Engineer: A loop proline set among methionines marks this site on a copper-binding protein from Pseudomonadota, and the binder is a nanobody.

Target: MLSVTAAAWTPGAFAQAAPANQAAAPASADLTDGEIRKVDKTTGKITIKHGRIKHLDMPAMTMVFQARDATLLDKVQAGDKVRFGADKDGEKLIVTDIQPIR

Starting binder: DVQLVESGGGLVQPGGSLRLSCAYSGSIYRINTVDWYRQAPGKERELVAGIQFGADGYADSTNYADSVKGRFTISRDSAKNTVYLQMNSLKPEDTAVYYCNAKVFRPGRLSSYWGQGTQVTVSS

The two are predicted to dock like this:
Amino acid sequence: MLSVTAAAWTPGAFAQAAPANQAAAPASADLTDGEIRKVDKTTGKITIKHGRIKHLDMPAMTMVFQARDATLLDKVQAGDKVRFGADKDGEKLIVTDIQPIR
Amino acid sequence: DVQLVESGGGLVQPGGSLRLSCAYSGSIYRINTVDWYRQAPGKERELVAGIQFGADGYADSTNYADSVKGRFTISRDSAKNTVYLQMNSLKPEDTAVYYCNAKVFRPGRLSSYWGQGTQVTVSS
């Protein structure tokens, strides 16, 4: 009886469901194309000219990121084309994954 | 550094109109969003309208609280470094201090900045 009427389906009902858990899984699907402009292994920062990053509402631009793990920076150098994962930790912009492209 | 200055508030009768301005200045790398919030006495600050600045061939994207849809319009004039909130068909429940908030990309960060607020009073 009941649930039929609550059938506001759920597009908004997703918000009511157990929301936090389900959104986390597809982080790897958020990889973005970019070109490495600078790598600073001393500070752990990397400058990337990148395409739009949809989950951050970030337009295509050149931006400095903090590598989440310094070993990510060992895989790349300036001039490399890459696909990378980006995220936000508070106000800080971070790179979570980076994959060179030929 | 980024500074935001709101203006355009005032006293207006129900059914009237006001246009708020949020002028932004300073060392701006790239604005991501500008949002208008409001806070009425005894209430929590609430989002009223937002604009995400378009780039890369994307148009600006706007959003509104349900309570203001159809009455308020957010827009910008980049030549004047200003975001506007056109408020039409004003009601007593629109009485509040209105604040603009900008989220700005800076090297390594997405930083948030607030203006000081402008009072809007809708009363007979």
């Amino acid at each position: 009886m009941l649930s039929v009427t609550a059938a506001a389906w759920t597009p908004g009902a997703f918000a009511q469901a157990a929301p936090a858990n389900q959104a986390a899984a597809p982080a790897s699907a958020d990889l973005t194309d970019g070109e490495i402009r600078k790598v600073d292994k001393t500070t752990g920062k990397i400058t990337i000219k990148h395409g739009r990053i949809k989950h951050l509402d970030m337009p295509a631009m050149t931006m400095v990121f903090q590598a989440r793990d310094a070993t990510l920076l060992d895989k790349v150098q300036a001039g490399d084309k890459v696909r990378f994962g980006a995220d936000k930790d508070g106000e800080k912009l971070i790179v979570t994954d980076i994959q060179p492209i030929r | 550094d980024v500074q935001l200055v709101e203006s355009g508030g005032g006293l207006v009768q129900p059914g009237g109109s006001l246009r708020l301005s949020c002028a932004y200045s300073g060392s701006i790398y790239r604005i991501n969003t500008v949002d208008w919030y409001r806070q009425a006495p005894g209430k929590e600050r609430e989002l009223v309208a937002g604009i995400q600045f378009g780039a890369d061939g994307y148009a600006d994207s706007t959003n509104y609280a349900d309570s203001v849809k159809g009455r308020f319009t957010i827009s910008r004039d980049s030549a004047k470094n200003t975001v506007y909130l056109q408020m039409n068909s004003l009601k007593p429940e629109d009485t509040a201090v209105y604040y603009c908030n900008a989220k700005v990309f800076r090297p390594g960060r997405l930083s948030s900045y607030w203006g000081q607020g402008t009072q809007v009073t809708v009363s007979s």

Numbering runs sequentially along each chain. Where do we begin?

Analyst: The binder's CDR1 and CDR2 lie around target P59, while CDR3 pairs its backbone with target V64, E91 and L93. All structures and outcomes here are computed, not measured in a lab.

Engineer: Up, down or flat: binding after I28T+Q52F+P107D?

Analyst: Up, by prediction, so all three mutations enter the current lead. In CDR2, Q52 touches only target D57, whereas F52 spreads across target R52, D57, M58 and P59, a surface that plausibly suits a broad ring. T28, like I28, makes no steady contact, and D107 gives up the proline's packing on target V64. The pose also shifts, bringing binder T33 and D35 near target D57, so credit is hard to assign.

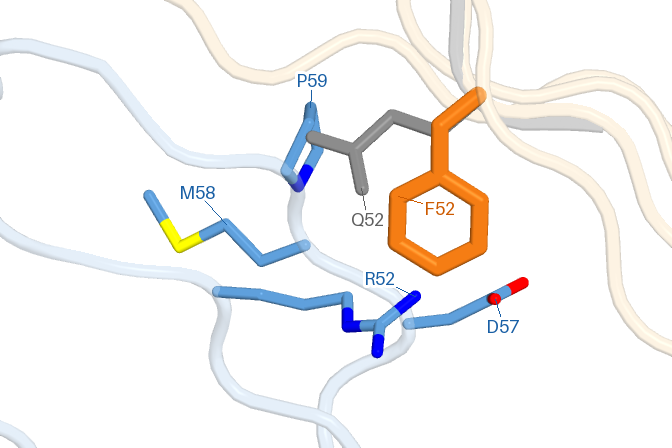
Q52F beside target R52, D57, M58 and P59, with the old side chain gray, the new one orange and target residues blue. Throughout, dashed lines are the polar contacts of just the one model drawn; a bond that most other predictions lack is treated as absent in the text.

Engineer: True or false: F52G+D107V+R109Q would outperform the current lead.

Analyst: False, it is predicted to fall far behind, with no reliable placement on the target. Glycine removes the ring, and glutamine removes the charge of R109, which rests against target E91. D107 only grazes target M63, so the other losses seem likelier causes.

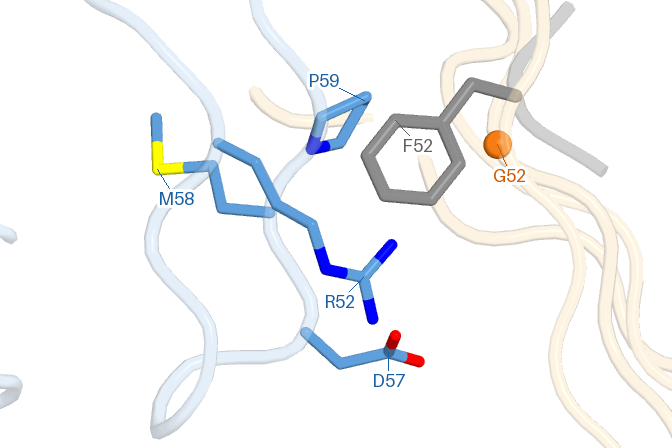
F52G with target R52, D57, M58 and P59.

Engineer: Were the binder to carry K103Y+F105L, how would it fare?

Analyst: Likely far worse, and the model cannot settle on a pose. In the current lead's CDR3, K103 forms a salt bridge with target D57, and F105 covers target D57, M58, P59, M61 and L93. Tyrosine lacks the charge, and leucine offers less surface to that largely hydrophobic patch.

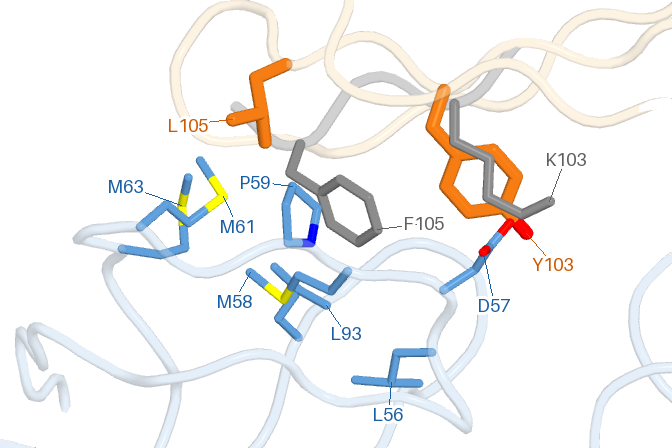
K103Y+F105L with target D57, M58, P59, M61 and L93.

Engineer: Imagine a version differing only by K103N+F105L+R106L. How would its affinity compare?

Analyst: Predicted affinity is much lower, with no convincing complex. Asparagine is short and neutral, so it cannot replace the salt bridge to target D57. Binder R106 merely brushes target M63, which points toward the other two mutations.

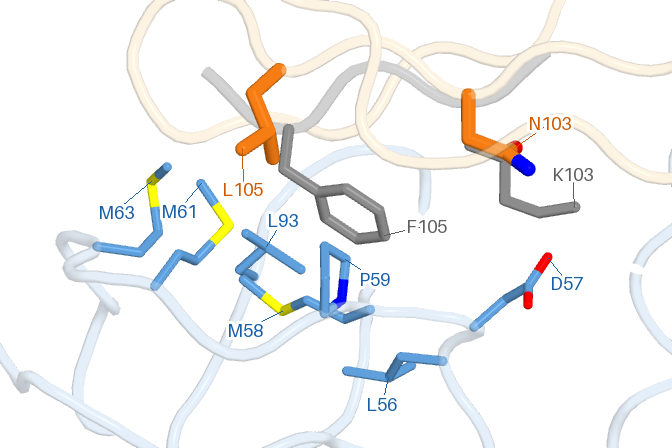
K103N+F105L near target D57, M58, P59 and M61.

Engineer: Does N32S+F105L send binding up, down or nowhere?

Analyst: Far down in the prediction, without a dependable pose. K103 is intact this time, which strengthens the suspicion that leucine cannot replace F105. But serine also shortens N32, a CDR1 residue lying against target P59, so F105L is not isolated.

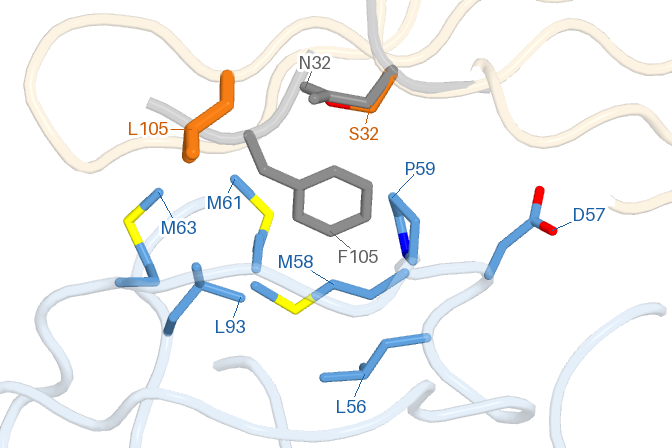
N32S+F105L near target M58, P59 and M61.

Engineer: True or false: the next trial, F52S+K103R+S111Y, beats the current lead.

Analyst: False, it is expected to do much worse, and its placement is uncertain. Serine cannot span the surface under F52. Arginine keeps the charge facing target D57 but changes its shape and reach, while tyrosine adds bulk where S111 hardly meets target E91.

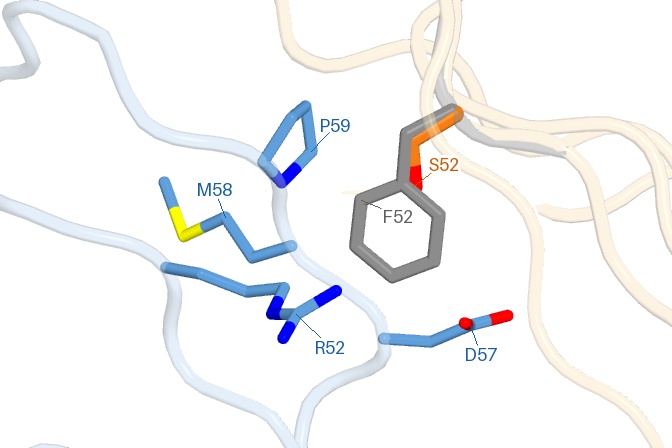
F52S with target R52, D57, M58 and P59.

Engineer: How would a binder carrying F52V+D107F+L110E fare?

Analyst: Likely far worse, with no trustworthy binding arrangement. Valine is hydrophobic but much smaller than F52, and F107 puts a large ring at a marginal contact. Binder L110 rests on target K88 and pairs its backbone with E91. Glutamate might attract that lysine, but could also repel E91.

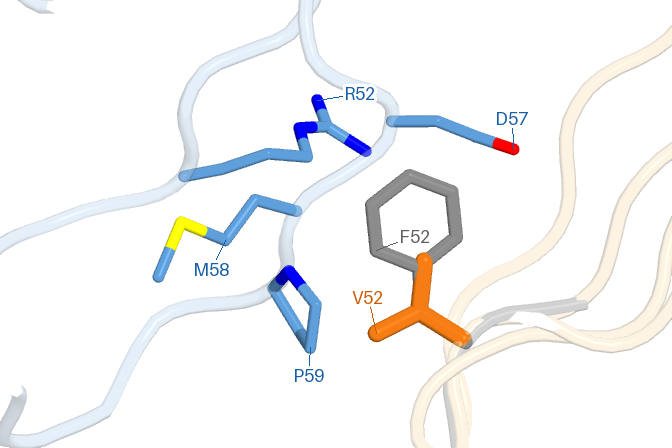
F52V with target R52, D57, M58 and P59.

Engineer: Picture only I31P+Y58G+L110I changing. What happens to affinity?

Analyst: Predicted affinity is higher, and this becomes the current lead. I110 keeps the leucine's contact with target K88 and its backbone hydrogen bond to E91, and adds packing against E91 and L93. A beta-branched side chain may suit this strand-like pairing. Binder positions 31 and 58 have no steady contact before or after, though proline and glycine could help by altering their loops.

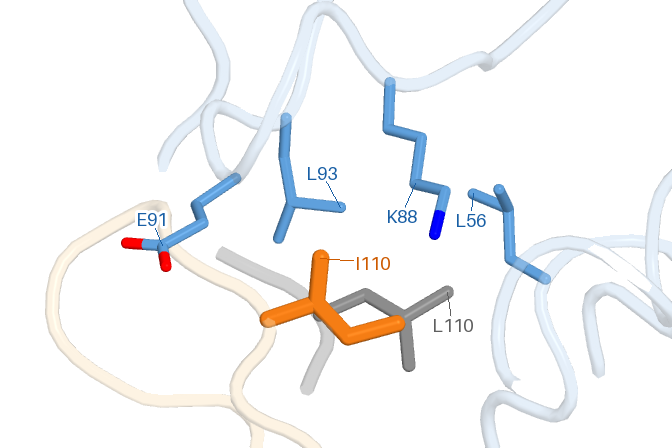
L110I with target K88, E91 and L93.

Engineer: Up, down or flat after F105R+D107S+S112G?

Analyst: Sharply down, as computed, and no clear pose emerges. Arginine puts a charge where F105 lies on target M58, P59 and M61, probably a poor match. D107 only skims target M63 and V64, and S112 has no lasting contact.

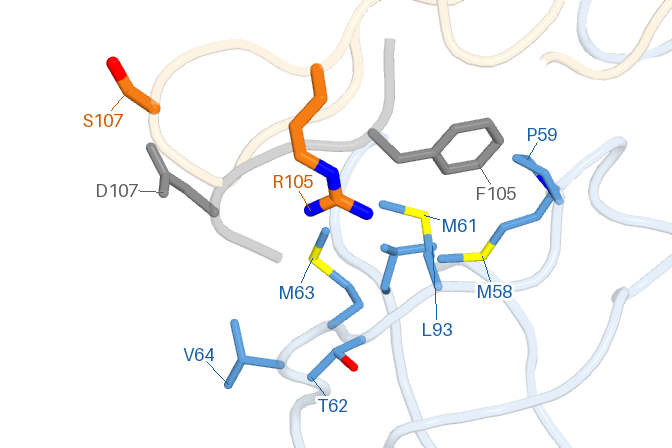
F105R+D107S near target M58, P59, M61, M63 and V64.

Engineer: True or false: D35N+R109K+I110Y would come out ahead.

Analyst: False, it is predicted to underperform. N35 removes a negative charge near target D57, but scarcely touches it. K109 still packs against target E91 without the salt bridge R109 makes in the current lead. Y110 keeps its backbone bond but loses packing on E91. Those losses may outweigh the charge relief and a contact gained between binder F105 and target L93.

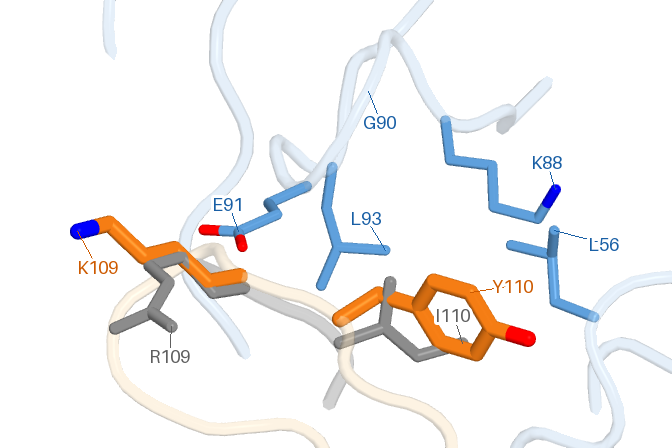
R109K+I110Y with target K88, E91 and L93.

Engineer: Were it to carry F52L+D107H, how would it compare?

Analyst: Likely much worse, with no reliable placement. F52 currently lies across target R52, D57 and P59. Leucine keeps the hydrophobicity without the flat face, suggesting that shape matters, although histidine at the lightly engaged position 107 may contribute.

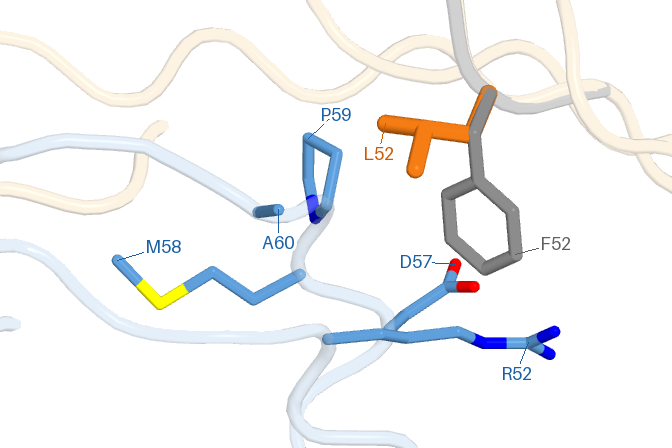
F52L with target R52, D57 and P59.

Engineer: Imagine N32D+R106F as the only difference. How does affinity compare?

Analyst: It is modelled as far lower, and the pose is unresolved. Aspartate is about the size of N32 but places a charge against nonpolar target P59. F106 replaces an arginine that only grazes target M63. The contacts cannot separate the two effects.

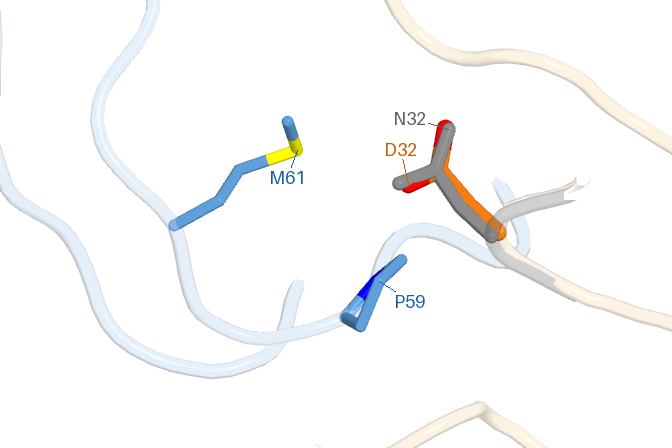
N32D with target P59 and M61.

Engineer: Binding after D35L+S112E: up, down or flat?

Analyst: Up, by prediction, and both mutations join the current lead. Binder D35 in CDR1 sits close to target D57, like charge against like. Leucine removes that repulsion and packs against D57, the likeliest explanation, since position 112 has no steady contact either way. Binder T33 also gains packing on target D57, binder F105 reaches target L93, and the framework's N63 hydrogen-bonds to target R52.

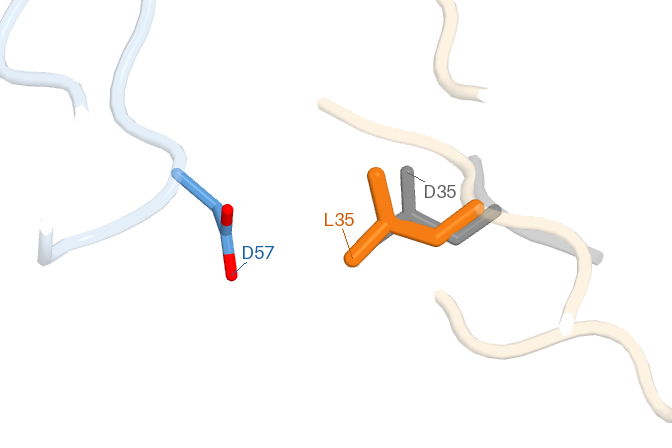
D35L beside target D57.

Engineer: True or false: F52N+G108A+I110F improves on the current lead.

Analyst: False, it is predicted to be far weaker. A108 adds contacts with target V64 and F65, F110 keeps the isoleucine's partners, and binder D107 gains a salt bridge to target K45. But N52 retains only target P59, binder T33 and L35 lose their packing on D57, and the hydrogen bond to target R52 disappears. Gains around CDR3 apparently cannot offset those losses.

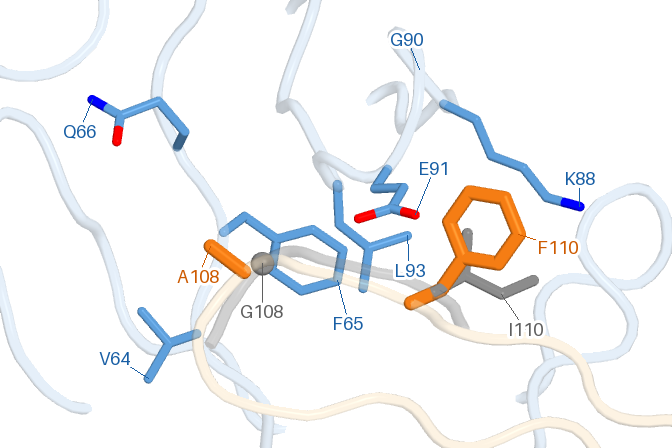
G108A+I110F with target V64, F65, K88, E91 and L93.

Engineer: How would it fare with L35I+F105V+D107S?

Analyst: Likely far worse, with no settled pose. Valine probably cannot span the patch F105 covers, from target D57 to L93. Isoleucine also reshapes the contact L35 makes with D57, and serine alters a marginal one, so the cause may be shared.

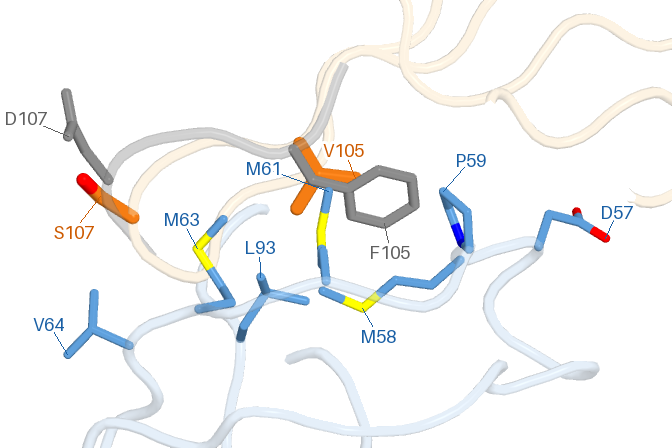
F105V+D107S near target D57, M58, P59, M61 and L93.

Engineer: Suppose the only difference is F52S+K103R. What of affinity?

Analyst: Predicted affinity is much lower, and the pose shifts. S52 touches only target P59. R103 trades the salt bridge for hydrogen bonds to the backbone of target L56 and D57. Binder Y37 picks up D57, but binder T33 lets go of it and N32 leaves P59. Keeping a positive charge appears insufficient, at least without the ring at 52.

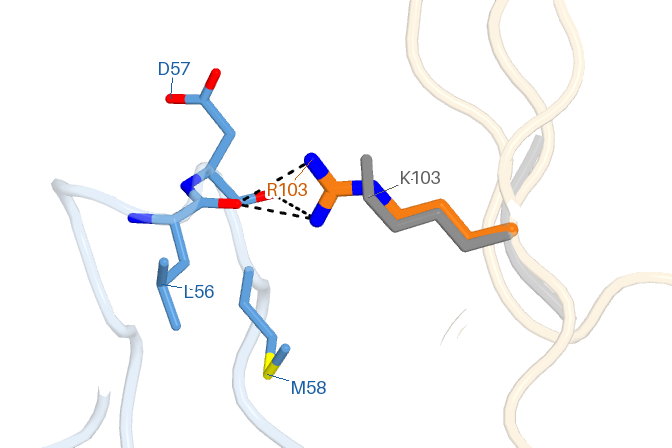
K103R with target L56, D57 and M58.

Engineer: Up, down or flat with F53M+R109P?

Analyst: Far down in the prediction, with a different pose. Binder F53 only brushes target P59 and R109 lies against E91, yet neither replacement holds a steady contact. Proline restricts the backbone and lacks an amide hydrogen, so it may disturb the pairing that binder G108 and I110 make on either side.

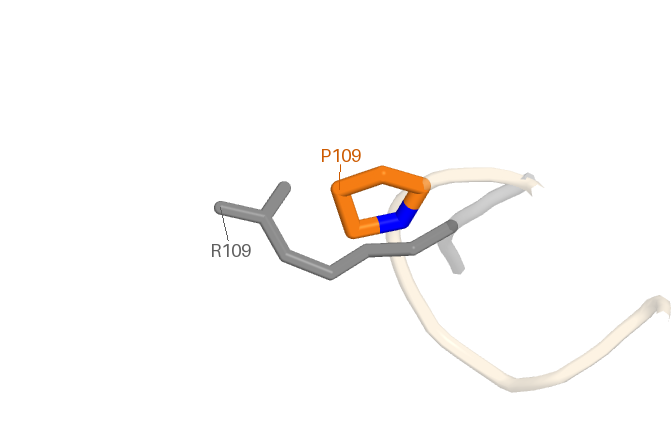
R109P, with no target residue close enough to be drawn.

Engineer: Which design is best overall?

Analyst: The one combining I28T+Q52F+P107D, I31P+Y58G+L110I and D35L+S112E. It is predicted to bind far better than the start, with a confidently modelled interface.

Final binder: DVQLVESGGGLVQPGGSLRLSCAYSGSTYRPNTVLWYRQAPGKERELVAGIFFGADGGADSTNYADSVKGRFTISRDSAKNTVYLQMNSLKPEDTAVYYCNAKVFRDGRISEYWGQGTQVTVSS

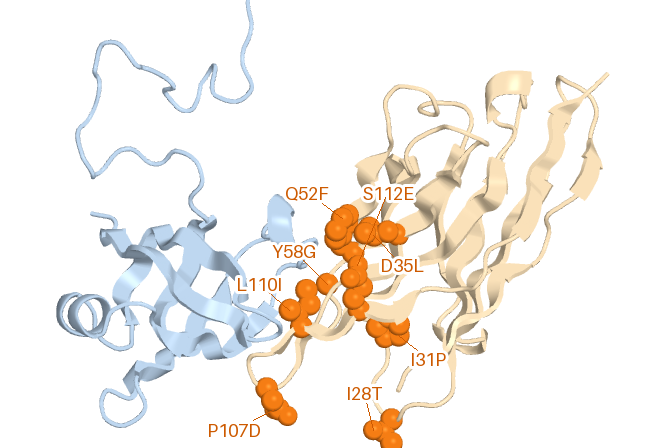
The whole final complex, target pale blue and binder pale orange, with side chains that differ from the start as orange spheres.

Engineer: So what does this target want from a binder?

Analyst: The predictions favor two aromatic rings around the target's proline loop: binder F52 against target R52, D57 and P59, and binder F105 across target M58, P59, M61 and L93. Around target D57, they favor the binder's K103 for a salt bridge, T33 for a hydrogen bond to the backbone and uncharged L35 for packing. A neutral binder N32 covers target P59 and M61.

Along CDR3, they favor G108 and I110 pairing their backbones with target L93 and E91, with a branched hydrophobic side chain at 110 and arginine at 109 beside E91.

They disfavor smaller or non-aromatic residues at binder 52 and 105, negative charge at 32 or 35, replacing K103, and proline at 109. Since every trial combines mutations, each of these preferences remains an inference.